# Designing a minibinder for GDP-mannose pyrophosphatase

The target is a bacterial GDP-mannose pyrophosphatase.

Target sequence: MEVERVERSETVFAGRLLQVSRDHVLLADGRRAIREVAHHPGAVAILPIRDDGRIVFVRQYRYAVGKTLLEIPAGTREANEEPDACALRELEEETGYRAGRLRELIRFYVSPGWTDEELVVFVAEALSAGAAHPAGDERLHVVELAPEEAREALRTGSICDAKSVIALLGYFGWTLL

Starting binder sequence: NKKEAFKEILKLLLLYLGSAYQRFVKEVKEIKKSKLSKEEKKKKIAEALTRFQNRAIGYMKVMGKRMKEVANQ

Folding the sequences together gives this model.
């Protein structure tokens, strides 16, 4: 358990989402190294389960990979926003669904080799549809799958972003492995 | 109708606030059971209160937005 001490830190990029630091660190053995970290405020994802067992997804264009993906709803936390409040907000903004019940399923670091982003996955149940339109253009194309269809999408790779894969594996009890 | 929509929003707000309060009480109970010093316990309880307050604020923001949307129908 070796802790690296920051000797010098500099922000090398500050964008709309990402802030990247370059840290010069002192290792426990006296060596020096450079650590580059993309700082992220944290995110949530929501696995919304309808009363009939159907699972709610969104189709979302992902610029970084140049593809439209089938994903569970997700979003970035705002300042001082606890993950569960964020999950309620993002679920409604992206799908129009309101959760009557919300529980944490799993949380994980998405890629700790270069970012500090933590993602918290919730299961949302007792869904009701809201009549309100989201502020701005955040409403996404909603796709609802039966559990068997979601399992098939997972097996074929039609669902292939990490948070959706992890959420489905956790929800289905990891028996697919 | 708008009256029923407001009632449902308030019902959900109270449910989530109750859950946040129960979580706060559980956190305080665990802190009081710990081997921490009196001063450390005081600090940890203040942190738990801050988390409860932030949850409550978050729920009120979500439900307030819903109430505004109903009012504008």
């Amino acid at each position: 358990m070796e802790v690296e001490r920051v000797e010098r830190s500099e922000t090398v990029f500050a964008g709309r989402l990402l802030q990247v630091s370059r840290d010069h660190v002192l290792l426990a053995d006296g060596r020096r190294a450079i650590r580059e970290v993309a700082h992220h405020p944290g995110a949530v994802a929501i696995l919304p389960i309808r009363d009939d067992g159907r699972i709610v997804f969104v189709r979302q264009y992902r610029y970084a990979v140049g593809k439209t993906l089938l994903e569970i709803p997700a979003g970035t936390r705002e300042a001082n926003e606890e993950p569960d409040a964020c999950a309620l907000r993002e679920l409604e903004e992206e799908t129009g669904y309101r959760a009557g019940r919300l529980r944490e399923l799993i949380r994980f670091y998405v890629s700790p080799g270069w970012t500090d982003e933590e993602l918290v996955v919730f299961v949302a149940e007792a869904l009701s549809a809201g009549a309100a339109h989201p502020a701005g253009d955040e409403r996404l194309h909603v796709v609802e799958l039966a559990p068997e269809e979601a399992r098939e999408a997972l097996r074929t790779g039609s669902i292939c972003d990490a948070k959706s894969v992890i959420a489905l594996l956790g929800y289905f009890g990891w028996t697919l492995l | 109708n708008k009256k029923e929509a407001f009632k449902e929003i308030l019902k959900l707000l109270l449910l989530y606030l109750g859950s946040a309060y129960q979580r706060f009480v559980k956190e305080v109970k665990e802190i009081k059971k710990s081997k921490l010093s009196k001063e450390e316990k005081k600090k940890k309880i203040a942190e738990a209160l801050t988390r409860f307050q932030n949850r409550a604020i978050g729920y009120m923001k979500v439900m307030g937005k819903r109430m505004k949307e109903v009012a504008n129908q």

All structures and binding effects described here come from computer predictions, not from experiments.

## Around the target's L88, E82 and E92

The first trial applies Y16H/N54R to the starting binder. Y16, on the binder's first helix, rests against the target's L88 and hydrogen-bonds to the backbone of A99. N54, on the second helix, only grazes the target's N80 and E82. The pair is predicted to bind more weakly, so the starting sequence remains the working design. The variant cannot be placed reliably on the target, and either substitution could be responsible.

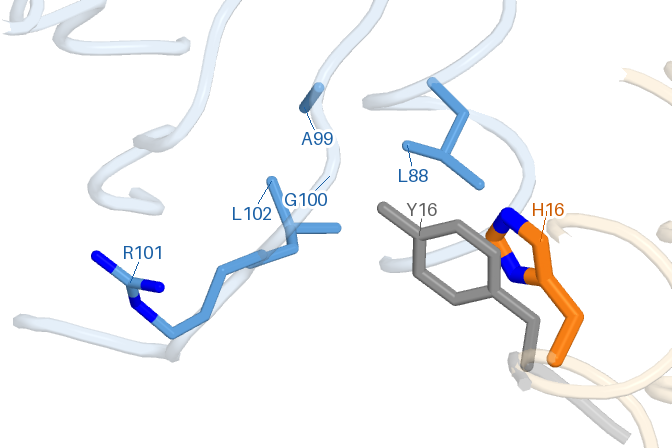
Y16H overlaid on the earlier pose near L88 and A99 through L102, with the old side chain gray, the new one orange and target residues blue. Here and below, any dashes link polar atoms that lie close in one sampled model; only those that persist from model to model count as bonds in the text.

R51V changes a second-helix arginine that brushes the target's E82. Predicted binding is about the same, and R51 stays. Valine sits against E82, but binder R55 loses its salt bridge to that glutamate, so a gain and a loss may cancel.

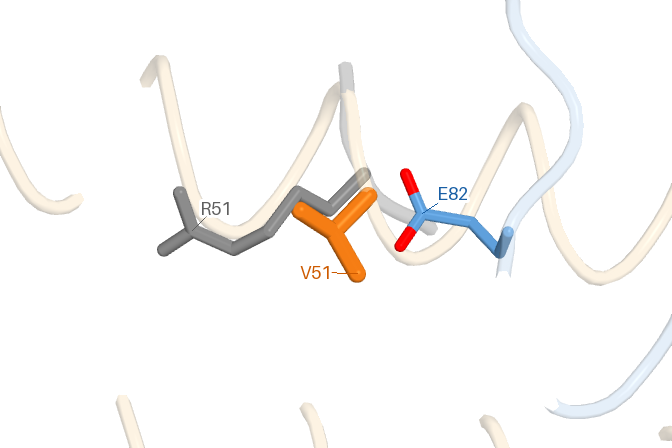
R51V beside the target's E82.

Y59V replaces a second-helix tyrosine that lies across the target's D84, A85 and L88 and hydrogen-bonds to D84. The predicted effect is negative, and valine is not kept. No dependable pose emerges, but a short, branched side chain probably covers this patch less well than a ring.

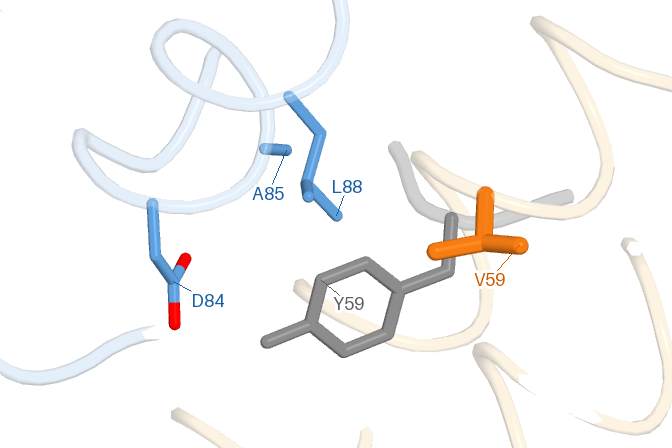
Y59V with the target's D84, A85 and L88.

E69D shortens a second-helix glutamate that sits near a like charge, the target's E92. The predicted effect is neutral, so E69 remains. The variant's placement is uncertain, though aspartate keeps the negative charge and may simply preserve any repulsion.

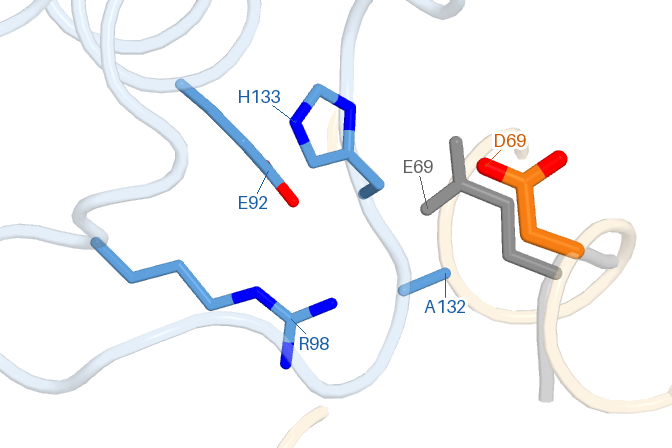
E69D with the target's E92, R98, A132 and H133.

L15Y/Y59F alters both helices. Binder L15 makes only glancing contact with the target's G100, while Y59 covers D84, A85 and L88 and offers its hydroxyl to D84. This variant is predicted to bind much more tightly and becomes the working design.

Y15 now leans on the target's R101, and F59 covers the same patch as before. The hydrogen bond to D84 is gone, as is a salt bridge from binder K65 to target E93, so neither appears essential. A tyrosine ring is a good partner for arginine's long side chain and flat, charged tip, which may explain the gain, although the two substitutions cannot be separated here.

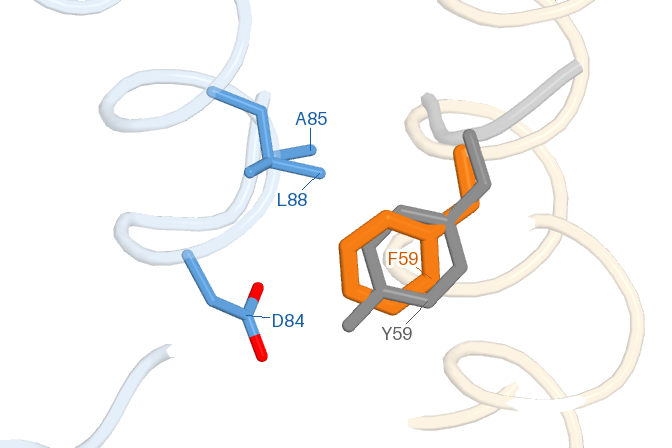
Y59F over the target's D84, A85 and L88.

R51A trims binder R51, which in the working design now lies against the target's E82. The predicted effect is strongly negative, and arginine is retained. There is no trustworthy pose, but alanine may be too small to maintain the contact. The valine tolerated earlier is larger, and was also tried in a different background.

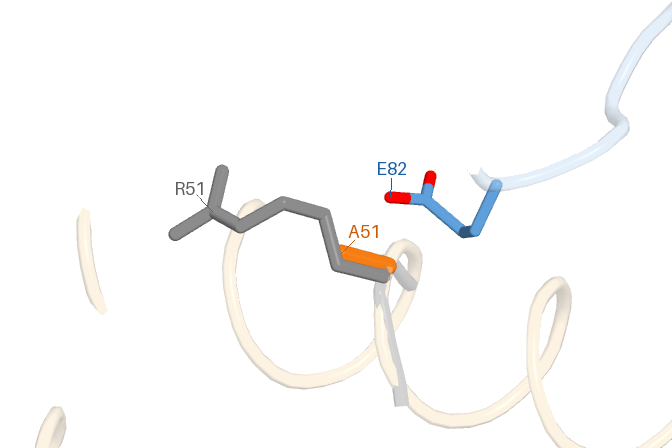
R51A overlaid on the earlier pose beside the target's E82.

L12R/R51S pairs another change at that E82 contact with one at binder L12, a first-helix residue that skims the target's A99 and G100. The variant is predicted to bind far more weakly and is set aside. Its position on the target is unresolved. Serine might fall short as alanine seems to, and R12 would bring positive charge near the target's R98, but neither effect is isolated.

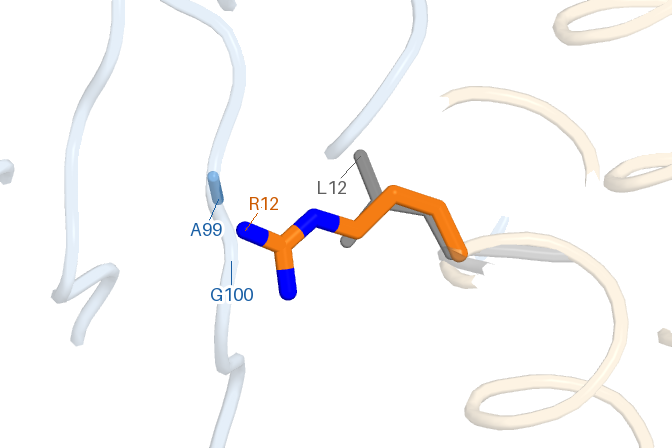
L12R overlaid on the earlier pose near the target's A99 and G100.

## Along the target's helix and neighboring strand

V62N/R66S changes successive turns of the binder's second helix. V62 nestles against the target's L88 and R89. R66 lies on the target's E92 and R98, forming a salt bridge with the first while sharing the charge of the second. The predicted effect is large and negative, so neither substitution is kept. With no reliable structure, one plausible reading is that small polar residues give up too much packing.

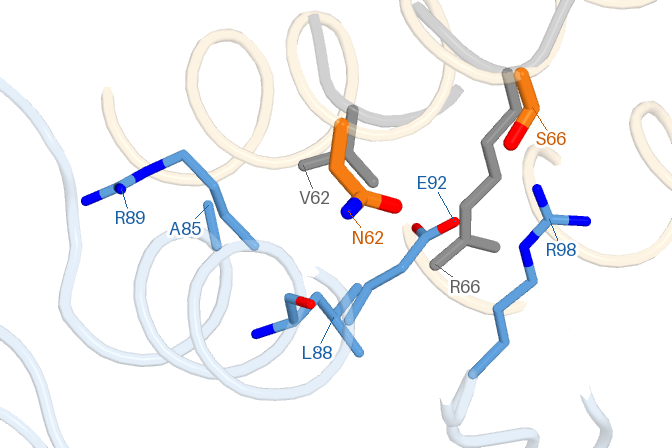
V62N and R66S overlaid on the earlier pose with the target's A85, L88, R89, E92 and R98.

L12M/Y21K modifies the first helix, where L12 lightly touches the target's A99 and G100 and Y21 has no consistent target contact. The pair is predicted to bind more tightly, and both substitutions enter the working design. M12 extends its light contacts to the target's R98 and S128, while K21 remains off the interface. Methionine's flexible, uncharged reach is the more obvious explanation, but an indirect contribution from K21 is possible.

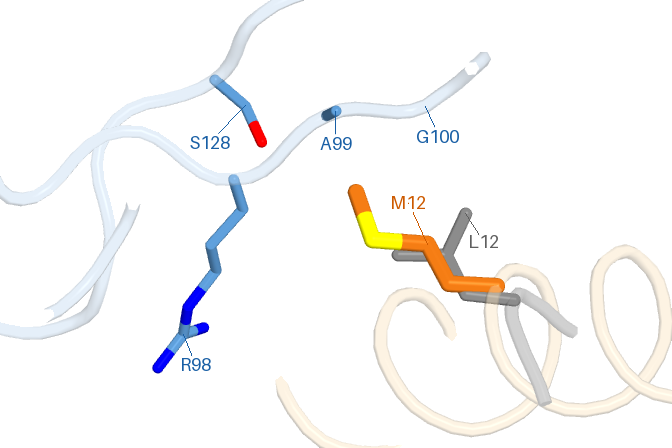
L12M among the target's R98, A99, G100 and S128.

F59M/Q73E replaces the binder's ring over the target's D84, A85 and L88, along with a terminal glutamine that makes no lasting contact. Much weaker binding is predicted, and the working design is unchanged. The variant has no settled pose. Position 59 is the likelier cause because it touches the target, though this pair alone cannot show that.

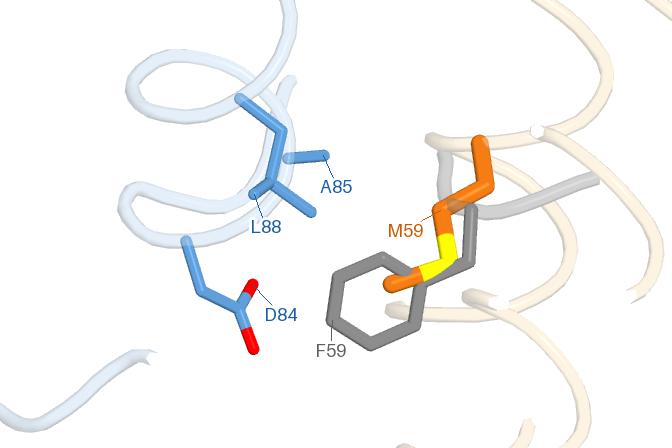
F59M against the target's D84, A85 and L88.

Y15L/R51K restores the original leucine where Y15 meets the target's R101, and puts lysine where R51 meets E82. The predicted effect is sharply negative, and both are discarded. No convincing pose is available. Losing the ring on R101 could account for the drop, but so could losing arginine's shape at 51, even with its charge preserved.

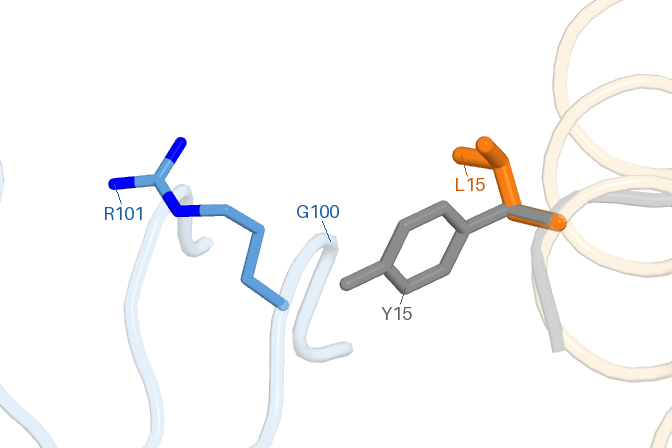
Y15L overlaid on the earlier pose near the target's G100 and R101.

Next comes F59M alone, again at the patch formed by the target's D84, A85 and L88. It is predicted to bind much more weakly, so F59 stays. The pose is again uncertain, but this substitution is evidently enough to cause a large loss without Q73E. Together with the valine result, it suggests that the patch prefers a flat aromatic ring to just any hydrophobic side chain.

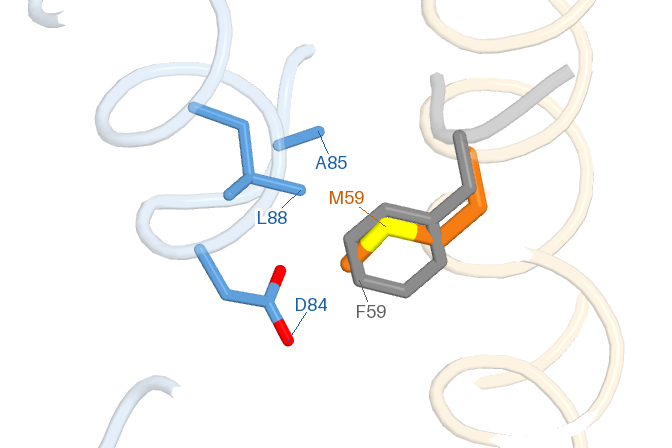
F59M alone, with the target's D84, A85 and L88.

## The acidic loop and the R98 side

N54D changes the binder asparagine that grazes N80 and E82 in a target loop. The predicted effect is strongly negative, and N54 is kept. D54 places a negative charge near E82, and binder V62 loses contact with the target's L88. Since aspartate and asparagine are nearly the same size, repulsion is the likely cause. Even a marginal contact can matter when its charge changes.

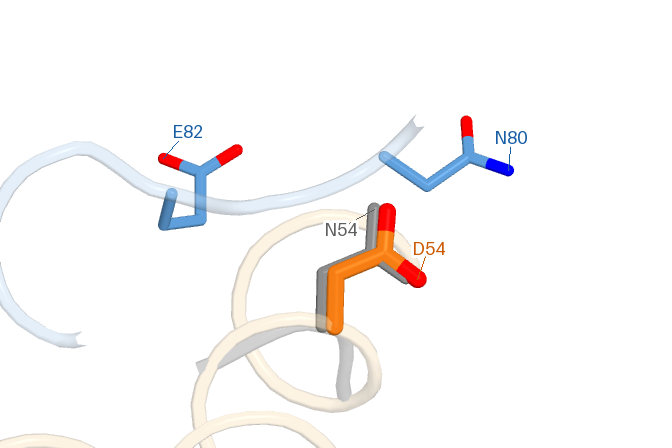
N54D near the target's N80 and E82.

R66W replaces the binder arginine that pairs with the target's E92 while lying close to its positively charged R98. This variant is predicted to bind more tightly and becomes the working design. W66 rests on both residues, and binder K65 takes over the salt bridge to E92. The broad, neutral ring probably preserves packing while removing the repulsion from R98.

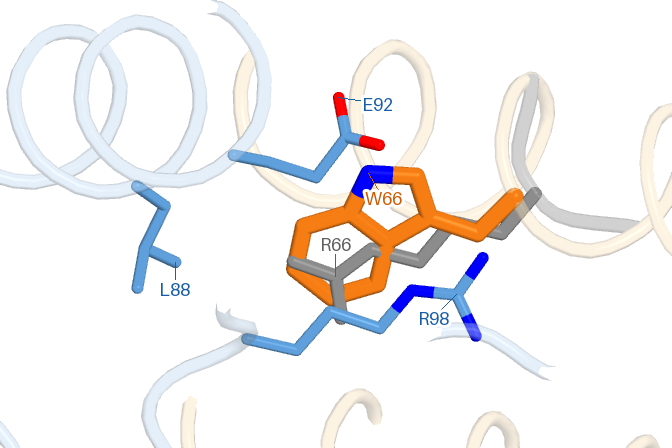
R66W with the target's L88, E92 and R98.

## The strand from R98 to L102 and nearby binder positions

Y16H/W66R changes two binder aromatics. Y16 now contacts the target's L88, G100, R101 and L102 and hydrogen-bonds to the backbone of A99 and R101, while W66 covers E92 and R98. The pair is predicted to bind far more weakly and is not carried forward.

H16 keeps the L88 and R101 contacts and the bond to A99, but loses G100, L102 and the bond to R101, although binder Y15 picks up G100. R66 again pairs with E92 beside the like-charged R98, and K65 loses its bridge. Undoing R66W probably explains part of the drop, and histidine's shorter reach may add to it.

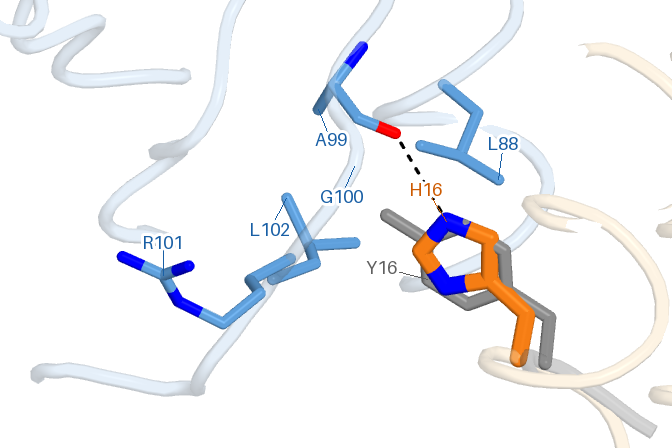
Y16H with the target's L88, A99, G100, R101 and L102.

F24Y adds a hydroxyl to a first-helix residue with no regular target contact. Predicted binding is essentially unchanged, and F24 stays. Tyrosine also remains clear of the target, which likely explains the indifference.

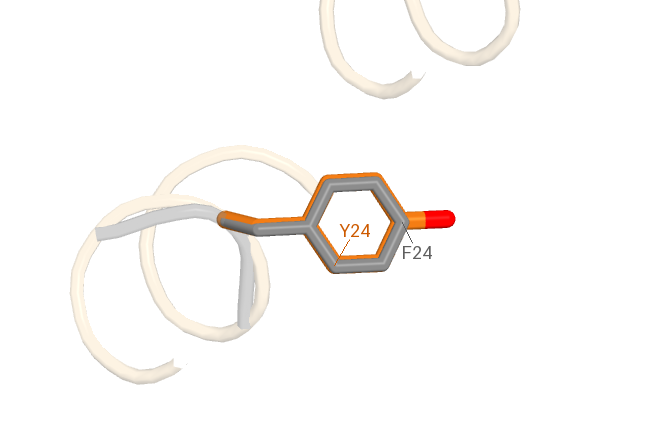
F24Y, with no target residue close enough to draw.

M12L/W66M changes binder M12, now settled against the target's R98 and G100, and W66, on E92 and R98. The predicted effect is negative, so the working design stands. L12 keeps only R98, while M66 touches both of tryptophan's partners. Elsewhere on the binder, I9 gains contact with R98, Y16 loses G100, E69 loses a salt bridge to R98, and K65 switches from E92 to E93. Reduced coverage of the strand may be the cause, but neither substitution can be blamed alone.

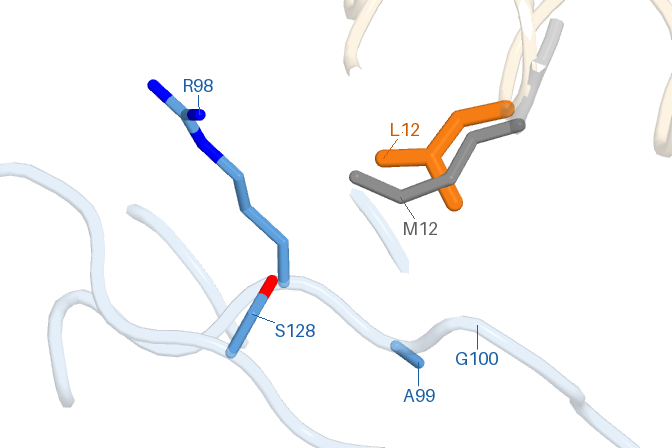
M12L near the target's R98, A99, G100 and S128.

## What the target wants

The best design carries L12M/L15Y/Y21K/Y59F/R66W. It has a confidently modelled interface and is predicted to bind much more tightly than the starting binder.

Final binder sequence: NKKEAFKEILKMLLYYLGSAKQRFVKEVKEIKKSKLSKEEKKKKIAEALTRFQNRAIGFMKVMGKWMKEVANQ

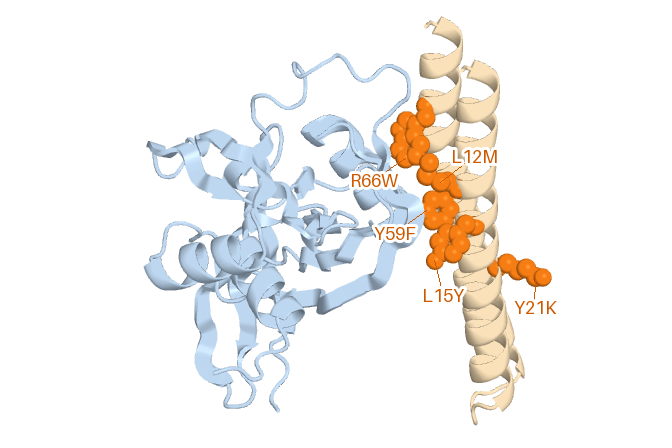
The final complex, with the target pale blue, the binder pale orange and side chains that differ from the start as orange spheres.

The predictions favor aromatic rings at the heart of the interface: binder F59 over the target's D84, A85 and L88, W66 across E92 and R98, Y15 on R101, and Y16 reaching from L88 to the strand backbone. Flexible M12 and compact, nonpolar V62 fill in around them. The evidence is most direct at 59 and 66, since 12, 15, 16 and 62 change only in pairs.

Around that core, the models favor positive binder residues facing the target's acids, with R51 on E82, R55 bridging E82 and D84, and K65 paired with E92. They argue against negative charge at 54, alanine at 51, and valine or methionine at 59, and they prefer a neutral ring to arginine beside the target's R98.